User: The target is a monooxygenase, or possibly one domain of it, and the binder is a nanobody.

Target sequence: MHIQVINFGINVSQKDFVAEAEGVAPVFATMPGLIGKYWLGDEENGIYGGVYIWENKEACEAYKSGEVFSAVMTGMGFVDPTSKDFGVIESLTAMTT

Starting binder: EVQLVESGGGLVQPGGSLTLSCAASGFDFSLSLMAWYRQAPGKKRELVAFILSRLIADYMDSVKGRFTISRDNAKNSVYLQMNSLRAEDTAVYYCAAKLPGETEYSWGQGTLVTVSS

Predicted structure:
């Protein structure tokens, strides 16, 4: 299991972002090696993003090599995007799951 | 069957503009990543631009600010607006689609763009 956290600002309203994301979300449902994605929003502070649960690091790296990730990180639609990803510390995680 | 049909290519002078269109059928267009590639004689096919949504799109560096990709999901169509054309933009332009869950593109037959005096 490998976890990725992406955060960014947006240049549109939350309503417009959610409407656009609803059309895109099914694409993530078919993404190779993605167990799940939690879509994040903080309208008050204008911070959005996702928590991606990957089967393994290789799936995360494949996504990070792809067009969608590139557009988020270098495209003009997202403000100050960040991406951090982590392996799971399995012994500690097992104690709290 | 996946079908991608390009149109709008032609001869144009440097500094001119063209709009390429691609009509798509035979797949779930709204959930597919759409792209334009180009191939000049003696060169490798290269990505020009791609679009998944209005918020998820990008361009190769040499065309940023000059080319605009867009899509109309109601018409199953993707477009490439090309402005400030240069001789080095001369190529066959291909419409391409990456269907949901697939890693390989499906390709159109291409449309020729020639930028010459």
């Amino acid at each position: 299991m490998h976890i990725q956290v992406i955060n960014f600002g947006i240049n549109v309203s939350q309503k417009d972002f959610v409407a656009e994301a609803e059309g895109v979300a099914p694409v993530f449902a078919t993404m190779p090696g993605l167990i799940g994605k939690y879509w994040l929003g903080d309208e008050e502070n204008g911070i959005y993003g996702g928590v991606y649960i990957w089967e393994n690091k290789e799936a995360c790296e494949a996504y990070k090599s792809g067009e969608v990730f590139s557009a988020v990180m270098t495209g003009m639609g997202f403000v100050d995007p960040t991406s951090k990803d982590f392996g799971v510390i399995e012994s500690l995680t097992a104690m709290t799951t | 069957e996946v079908q991608l049909v390009e149109s709008g290519g032609g001869l144009v002078q440097p500094g001119g503009s063209l709009t390429l269109s691609c009509a798509a059928s035979g797949f779930d267009f709204s959930l597919s990543l759409m792209a334009w590639y180009r191939q000049a004689p003696g060169k490798k096919r290269e990505l020009v631009a791609f679009i998944l949504s209005r918020l998820i799109a990008d361009y190769m560096d040499s065309v940023k600010g000059r080319f605009t990709i867009s899509r109309d999901n109601a018409k199953n169509s993707v477009y490439l607006q090309m402005n400030s054309l240069r001789a080095e933009d001369t190529a066959v332009y291909y419409c391409a689609a990456k269907l949901p869950g697939e890693t390989e593109y499906s390709w159109g037959q291409g449309t020729l763009v020639t930028v010459s005096s």

What is the site like?

Model: It is a largely hydrophobic surface of helices and adjoining loops, including target V24, V27, V68, A71 and F78, with two acidic residues, E20 and E67. The structures and the effect of each mutation are computed predictions, not measurements. Numbering runs sequentially along each chain, without an antibody scheme.

User: The first round makes binder mutations L31V, L52W and Y105F. L31 touches target P26 and V27, L52 touches V24 and V27, and Y105 hydrogen-bonds to E67. Does this variant enhance binding?

Model: No, predicted binding falls sharply, and the starting design stays. No reliable complex emerges. Tryptophan may crowd the valines, and phenylalanine lacks the hydroxyl that bonded to E67, but the effects cannot be separated.

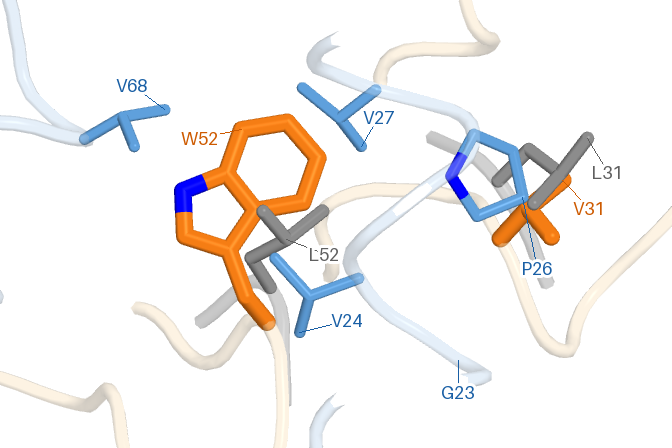
Binder L52W and L31V, with old side chains gray and new ones orange, beside target G23, V24, P26, V27 and V68 in blue. Each close-up shows one of several predicted models, with close polar atoms joined by dashes; only those that persist from model to model count as bonds in the text.

User: Binder I56, in CDR2, rests against target V68. Suppose I56L were introduced. What would happen to binding?

Model: It is predicted to improve, so I56L is kept. L56 lies against target A71 and F78, while binder L55, D58 and Y59 gain contacts with target V12, G75 and M76, respectively. Leucine branches farther from the backbone than isoleucine, which may fit this hydrophobic patch better.

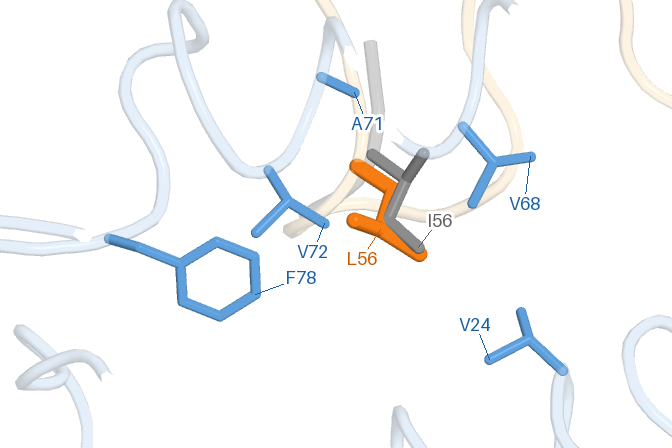
Binder I56L among target V24, V68, A71, V72 and F78.

User: Binder L52 touches target V24 and V27, A57 grazes A71, G75 and M76, and the G101 backbone hydrogen-bonds to T30. Do L52M, A57S and G101T together tighten or loosen the modelled complex?

Model: They loosen it and are dropped. M52 keeps only target V27, S57 remains marginal, and T101 touches target P32 in place of the T30 bond. Despite gains elsewhere, including binder L56 reaching target V24, the set does worse, and no single mutation can be blamed.

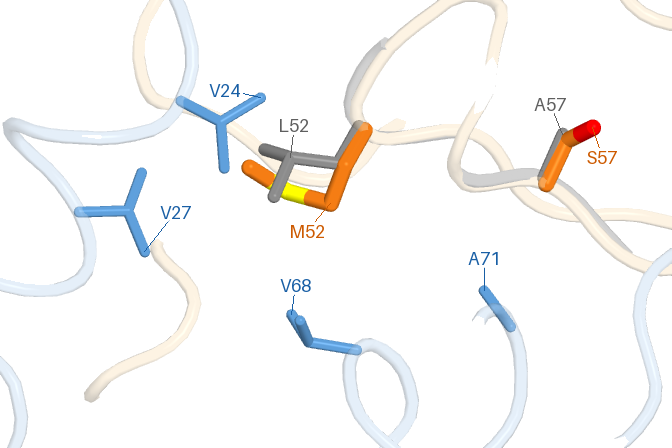
Binder L52M and A57S near target V24, V27, V68 and A71.

User: Binder R54 lies against target E20 and forms a salt bridge with it. Does R54P do anything to binding at all?

Model: Yes, it strengthens predicted binding and joins I56L in the best design so far. P54 still touches E20, which now hydrogen-bonds to binder S53 and the L55 backbone. Proline may hold CDR2 in a shape that offers those bonds, outweighing the lost salt bridge and lost contacts with target V12, F17 and M76.

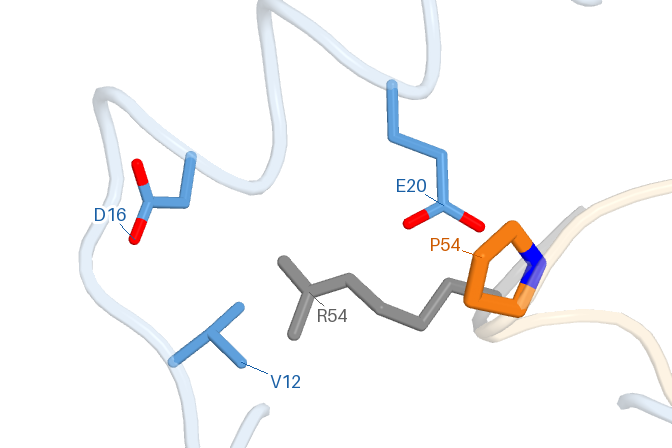
Binder R54P beside target V12, D16 and E20.

User: Binder L52 sits on target V24 and V27. Does L52Y weaken or strengthen the grip?

Model: It greatly weakens the predicted grip, so leucine stays. The binder can no longer be placed with confidence. A large ring with a polar tip probably fits poorly against these valines, consistent with the earlier set containing tryptophan.

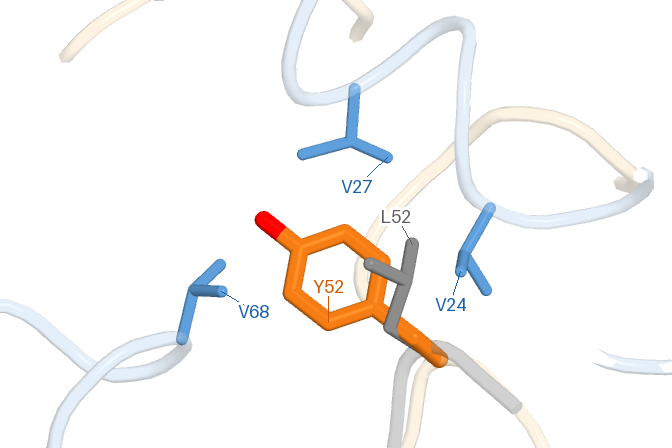
Binder L52Y near target V24, V27 and V68.

User: In CDR3, binder G101 bonds through its backbone to target T30. Does G101Y enhance binding?

Model: No, predicted binding is about the same, and glycine stays. Y101 leans on target T30 and P32 instead of making that bond. Binder L56 and P100 gain contacts with target V24 and V27 as L31 and L52 lose some, so the changes may cancel.

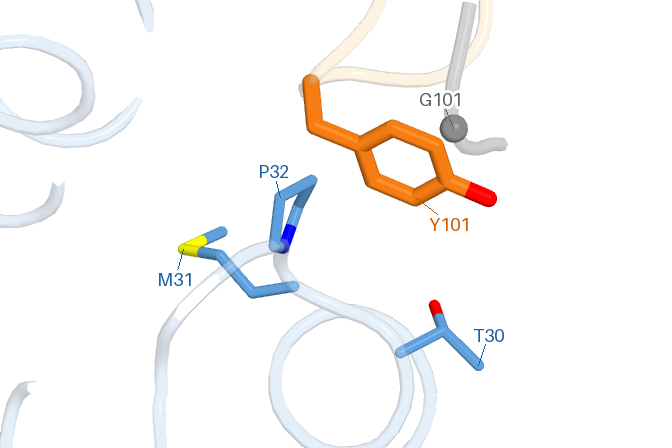
Binder G101Y near target T30, M31 and P32, with the old binder laid onto the new pose.

User: Binder L31, in CDR1, touches target P26 and V27. What would happen with L31I?

Model: Binding would be expected to weaken greatly, so L31 remains. I31 keeps P26 but loses V27, and binder P100 loses target T30. Branching next to the backbone may keep the side chain from spanning both residues, a limitation valine would share.

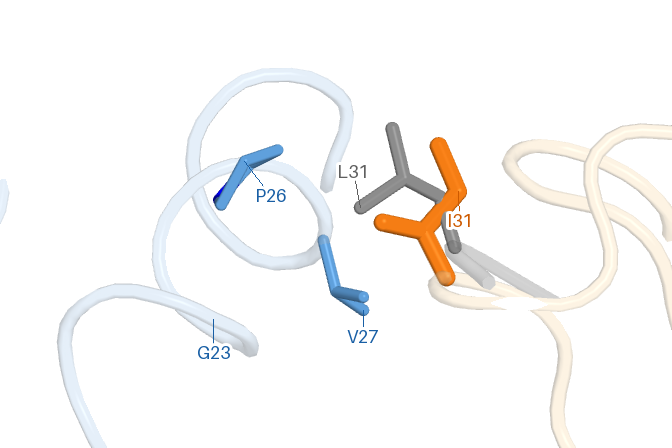
Binder L31I beside target G23, P26 and V27.

User: Binder F50 lies across target E67 and A71. Does F50R tighten or loosen the modelled complex?

Model: It loosens it severely and is discarded. There is no dependable pose to inspect. Although arginine could in principle pair with E67, the result suggests that charge cannot replace an aromatic ring lying against this helix.

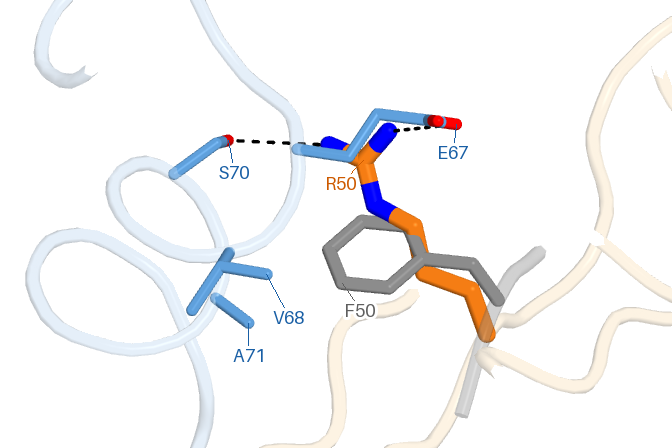
Binder F50R near target E67, V68, S70 and A71.

User: Binder A57 only brushes target A71 and G75. Does A57Q do anything at all?

Model: Yes, it strengthens computed binding, and the best design so far now carries R54P, I56L and A57Q. Q57 brushes the same residues just as lightly, so the contacts do not explain the gain.

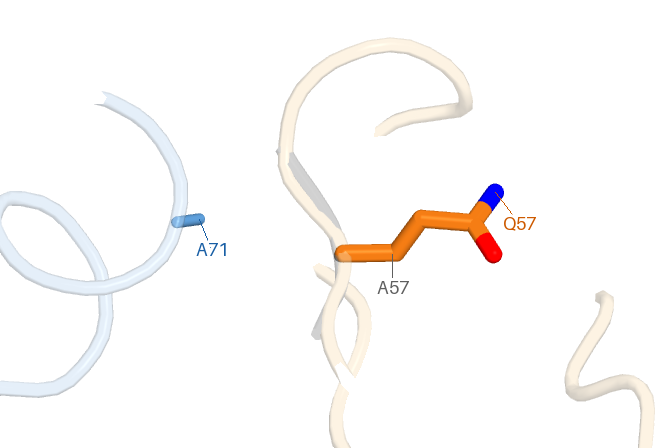
Binder A57Q beside target A71.

User: Binder G101 still has its backbone bond to target T30. Does G101S weaken or strengthen the grip?

Model: It weakens the predicted grip and is not kept. S101 touches target P32, and the T30 bond disappears. The surrounding contacts shift just as with tyrosine. Perhaps tyrosine compensates by also covering T30, while serine is too small to do so.

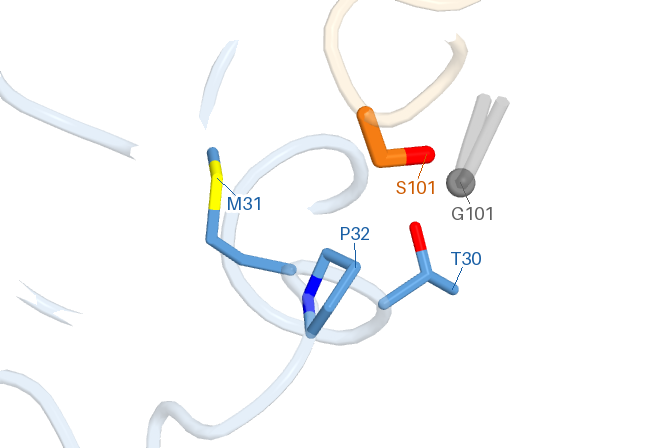
Binder G101S near target T30, M31 and P32.

User: Binder L33 touches target E67, P54 touches E20, and G101 bonds to T30. Does combining L33H, P54L and G101A enhance binding?

Model: No, predicted binding drops steeply, and none is kept. No trustworthy arrangement of the complex appears. Losing proline's restraint or placing a polar ring at position 33 could contribute, but this round isolates neither.

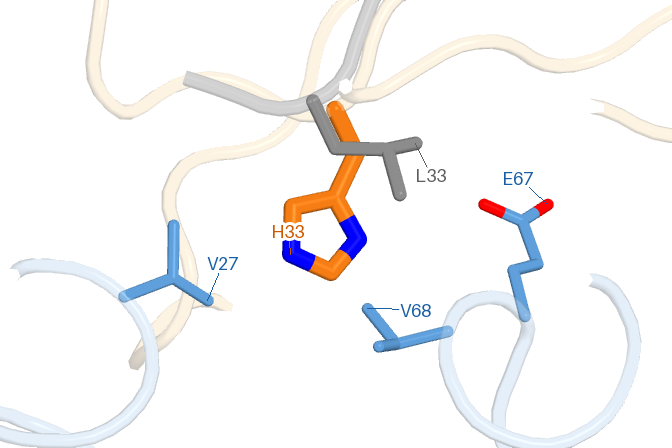
Binder L33H near target V27, E67 and V68.

User: Binder L31 meets target P26 and V27, L52 meets V24 and V27, and G101 bonds to T30. Suppose L31Y, L52M and G101D were introduced. What would happen?

Model: Predicted binding would be far weaker, leaving the best design so far unchanged. The binder's position is too uncertain to read contacts. Replacing both leucines around target V27 may spoil the hydrophobic fit, though the new aspartate could also matter.

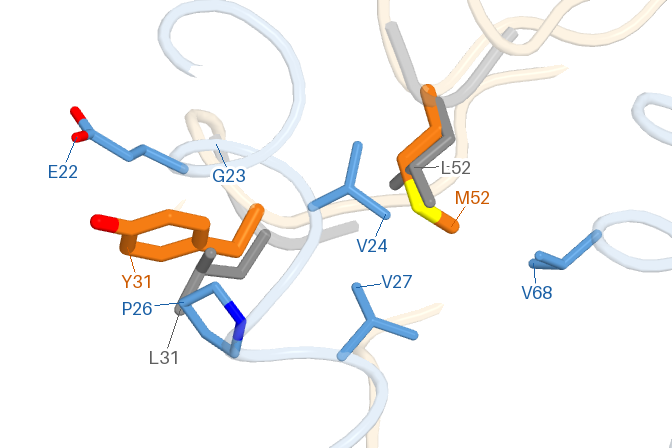
Binder L31Y and L52M beside target E22, G23, V24, P26, V27 and V68.

User: Binder P54 touches target E20. L55 bonds to E20 through its backbone and contacts E20, G77 and F78, while L56 contacts A71 and F78. Do P54R, L55F and L56I tighten or loosen the modelled complex?

Model: They loosen it and are set aside. R54 regains its salt bridge, F55 reaches target V12, F17, E20 and F78, and I56 returns to target V68. Binder S53 and residue 55 lose their bonds to E20. Undoing two earlier gains plausibly explains the decline, leaving the effect of L55F itself unknown.

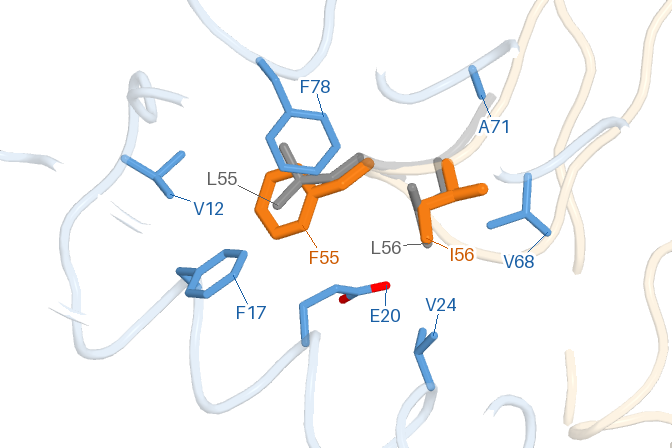
Binder L55F and L56I among target V12, F17, E20, V24, V68, A71 and F78.

User: Target E67 has packing from binder L33, a salt bridge from K98 and a hydrogen bond from Y105. Do L33H, K98H and Y105R together affect binding?

Model: Yes, they greatly weaken it in the prediction and are dropped. H33 shifts to target V68, and H98 has no stable partner. E67 instead forms a salt bridge with binder R105 and a hydrogen bond with Y37, while binder L31 and G101 lose their links to target V27 and T30. The arrangement around E67 seems to matter beyond simply supplying a positive charge.

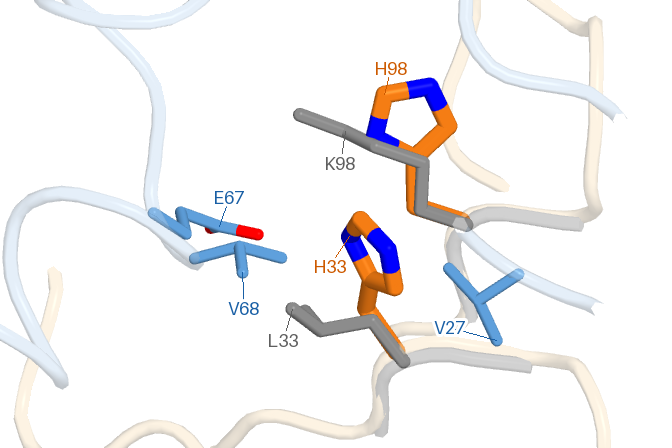
Binder L33H and K98H near target V27, E67 and V68.

User: Binder P100 rests on target T30. Does P100V weaken or strengthen the grip?

Model: The predicted grip is much weaker, so proline stays. V100 contacts target V27, M31 and V68, while binder L52 loses target V24 and G101 loses its T30 bond. Proline may help shape CDR3, although the contacts alone do not explain so large a loss.

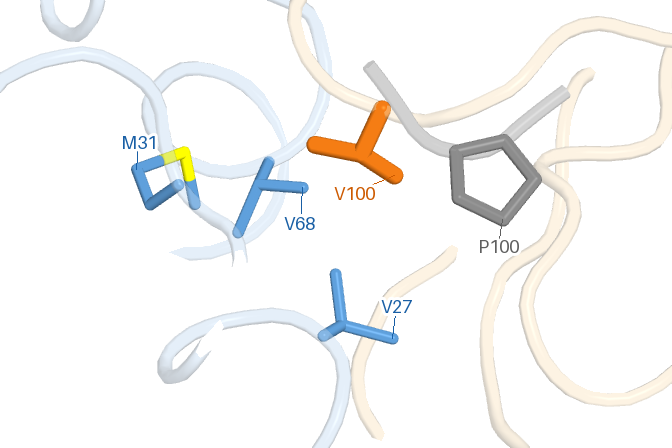
Binder P100V near target V27, M31 and V68, with the old binder laid onto the new pose.

User: Binder L56 sits against target A71 and F78. Does L56I alone enhance binding?

Model: No, it sharply reduces predicted binding, and leucine is retained. I56 touches target V24, V68 and F78 but misses A71. Binder L55 gains target F17, but L31 loses V27, L52 loses V24, and S53 loses its E20 bond. Leucine's shape again appears to seat CDR2 better.

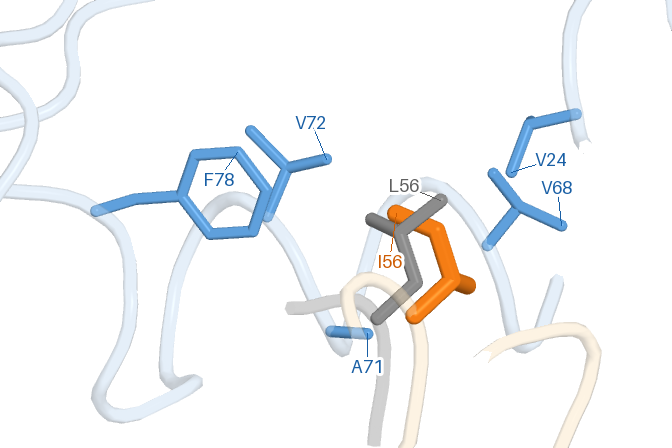
Binder L56I among target V24, V68, A71, V72 and F78.

User: Binder S32 has no consistent target contact, F50 lies on target E67 and A71, and D58 hydrogen-bonds to T74. What would happen with S32Y, F50Y and D58N?

Model: Binding is predicted to improve, and all three are kept. Y50 preserves the ring's packing and adds hydrogen bonds to the backbone of target E67 and A71. N58 still bonds to T74, and Y32 makes no lasting contact. Binder L56 takes over target V24 from L52, P100 moves from target T30 toward V27 and V68, and G101 loses its T30 bond. The Y50 hydroxyl is a plausible contributor, but it is not tested alone.

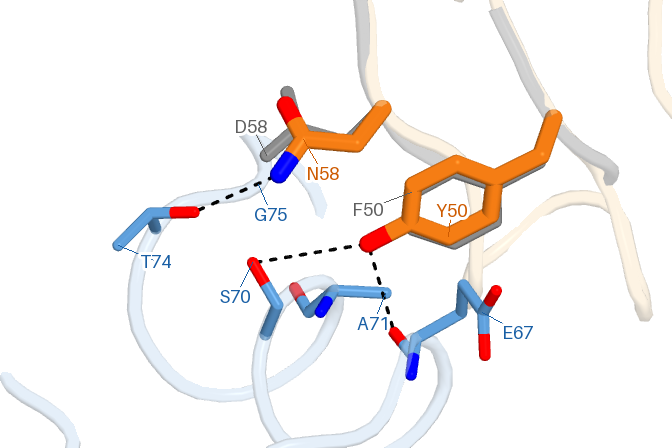
Binder F50Y and D58N beside target E67, S70, A71, T74 and G75.

User: Which design is best overall?

Model: The one carrying S32Y, F50Y, R54P, I56L, A57Q and D58N. Its predicted binding is far better than the starting design's, and its interface is modelled with confidence.

Final binder: EVQLVESGGGLVQPGGSLTLSCAASGFDFSLYLMAWYRQAPGKKRELVAYILSPLLQNYMDSVKGRFTISRDNAKNSVYLQMNSLRAEDTAVYYCAAKLPGETEYSWGQGTLVTVSS

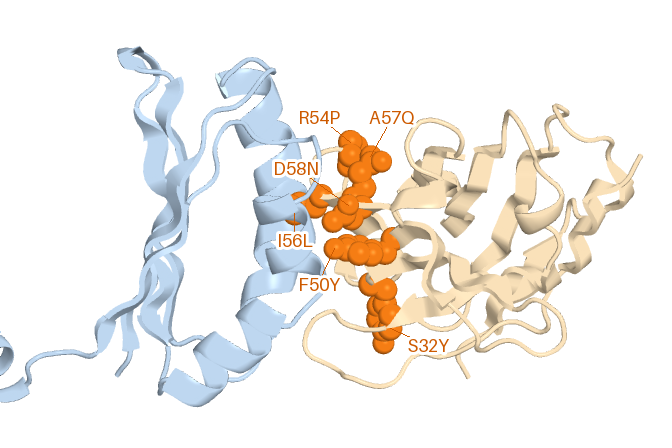
The whole final complex, with the target pale blue, the binder pale orange and side chains that differ from the start as orange spheres.

User: What does this target want from a binder?

Model: The predictions favor closely fitted hydrophobic side chains, with polar partners for the two glutamates. Binder positions 31, 52 and 56 prefer leucine, together covering target V24, P26, V27, V68, A71, V72 and F78. Proline is favored at binder 100, and also at 54, where S53 and the L55 backbone can then hydrogen-bond to target E20.

Around target E67, they favor binder L33, K98 and Y105 as a group, plus an aromatic ring at 50, which is tyrosine in the best design. Binder 58 supplies a hydrogen bond to target T74, and glutamine helps at 57 for unclear reasons.

The changes to avoid are isoleucine at binder 31 or 56, a bulky aromatic at 52, arginine at 50, valine at 100 and serine at 101. Nearby acidic residues do not by themselves make arginine a good choice, since side-chain shape and hydrogen-bond placement appear to count for more in these predictions.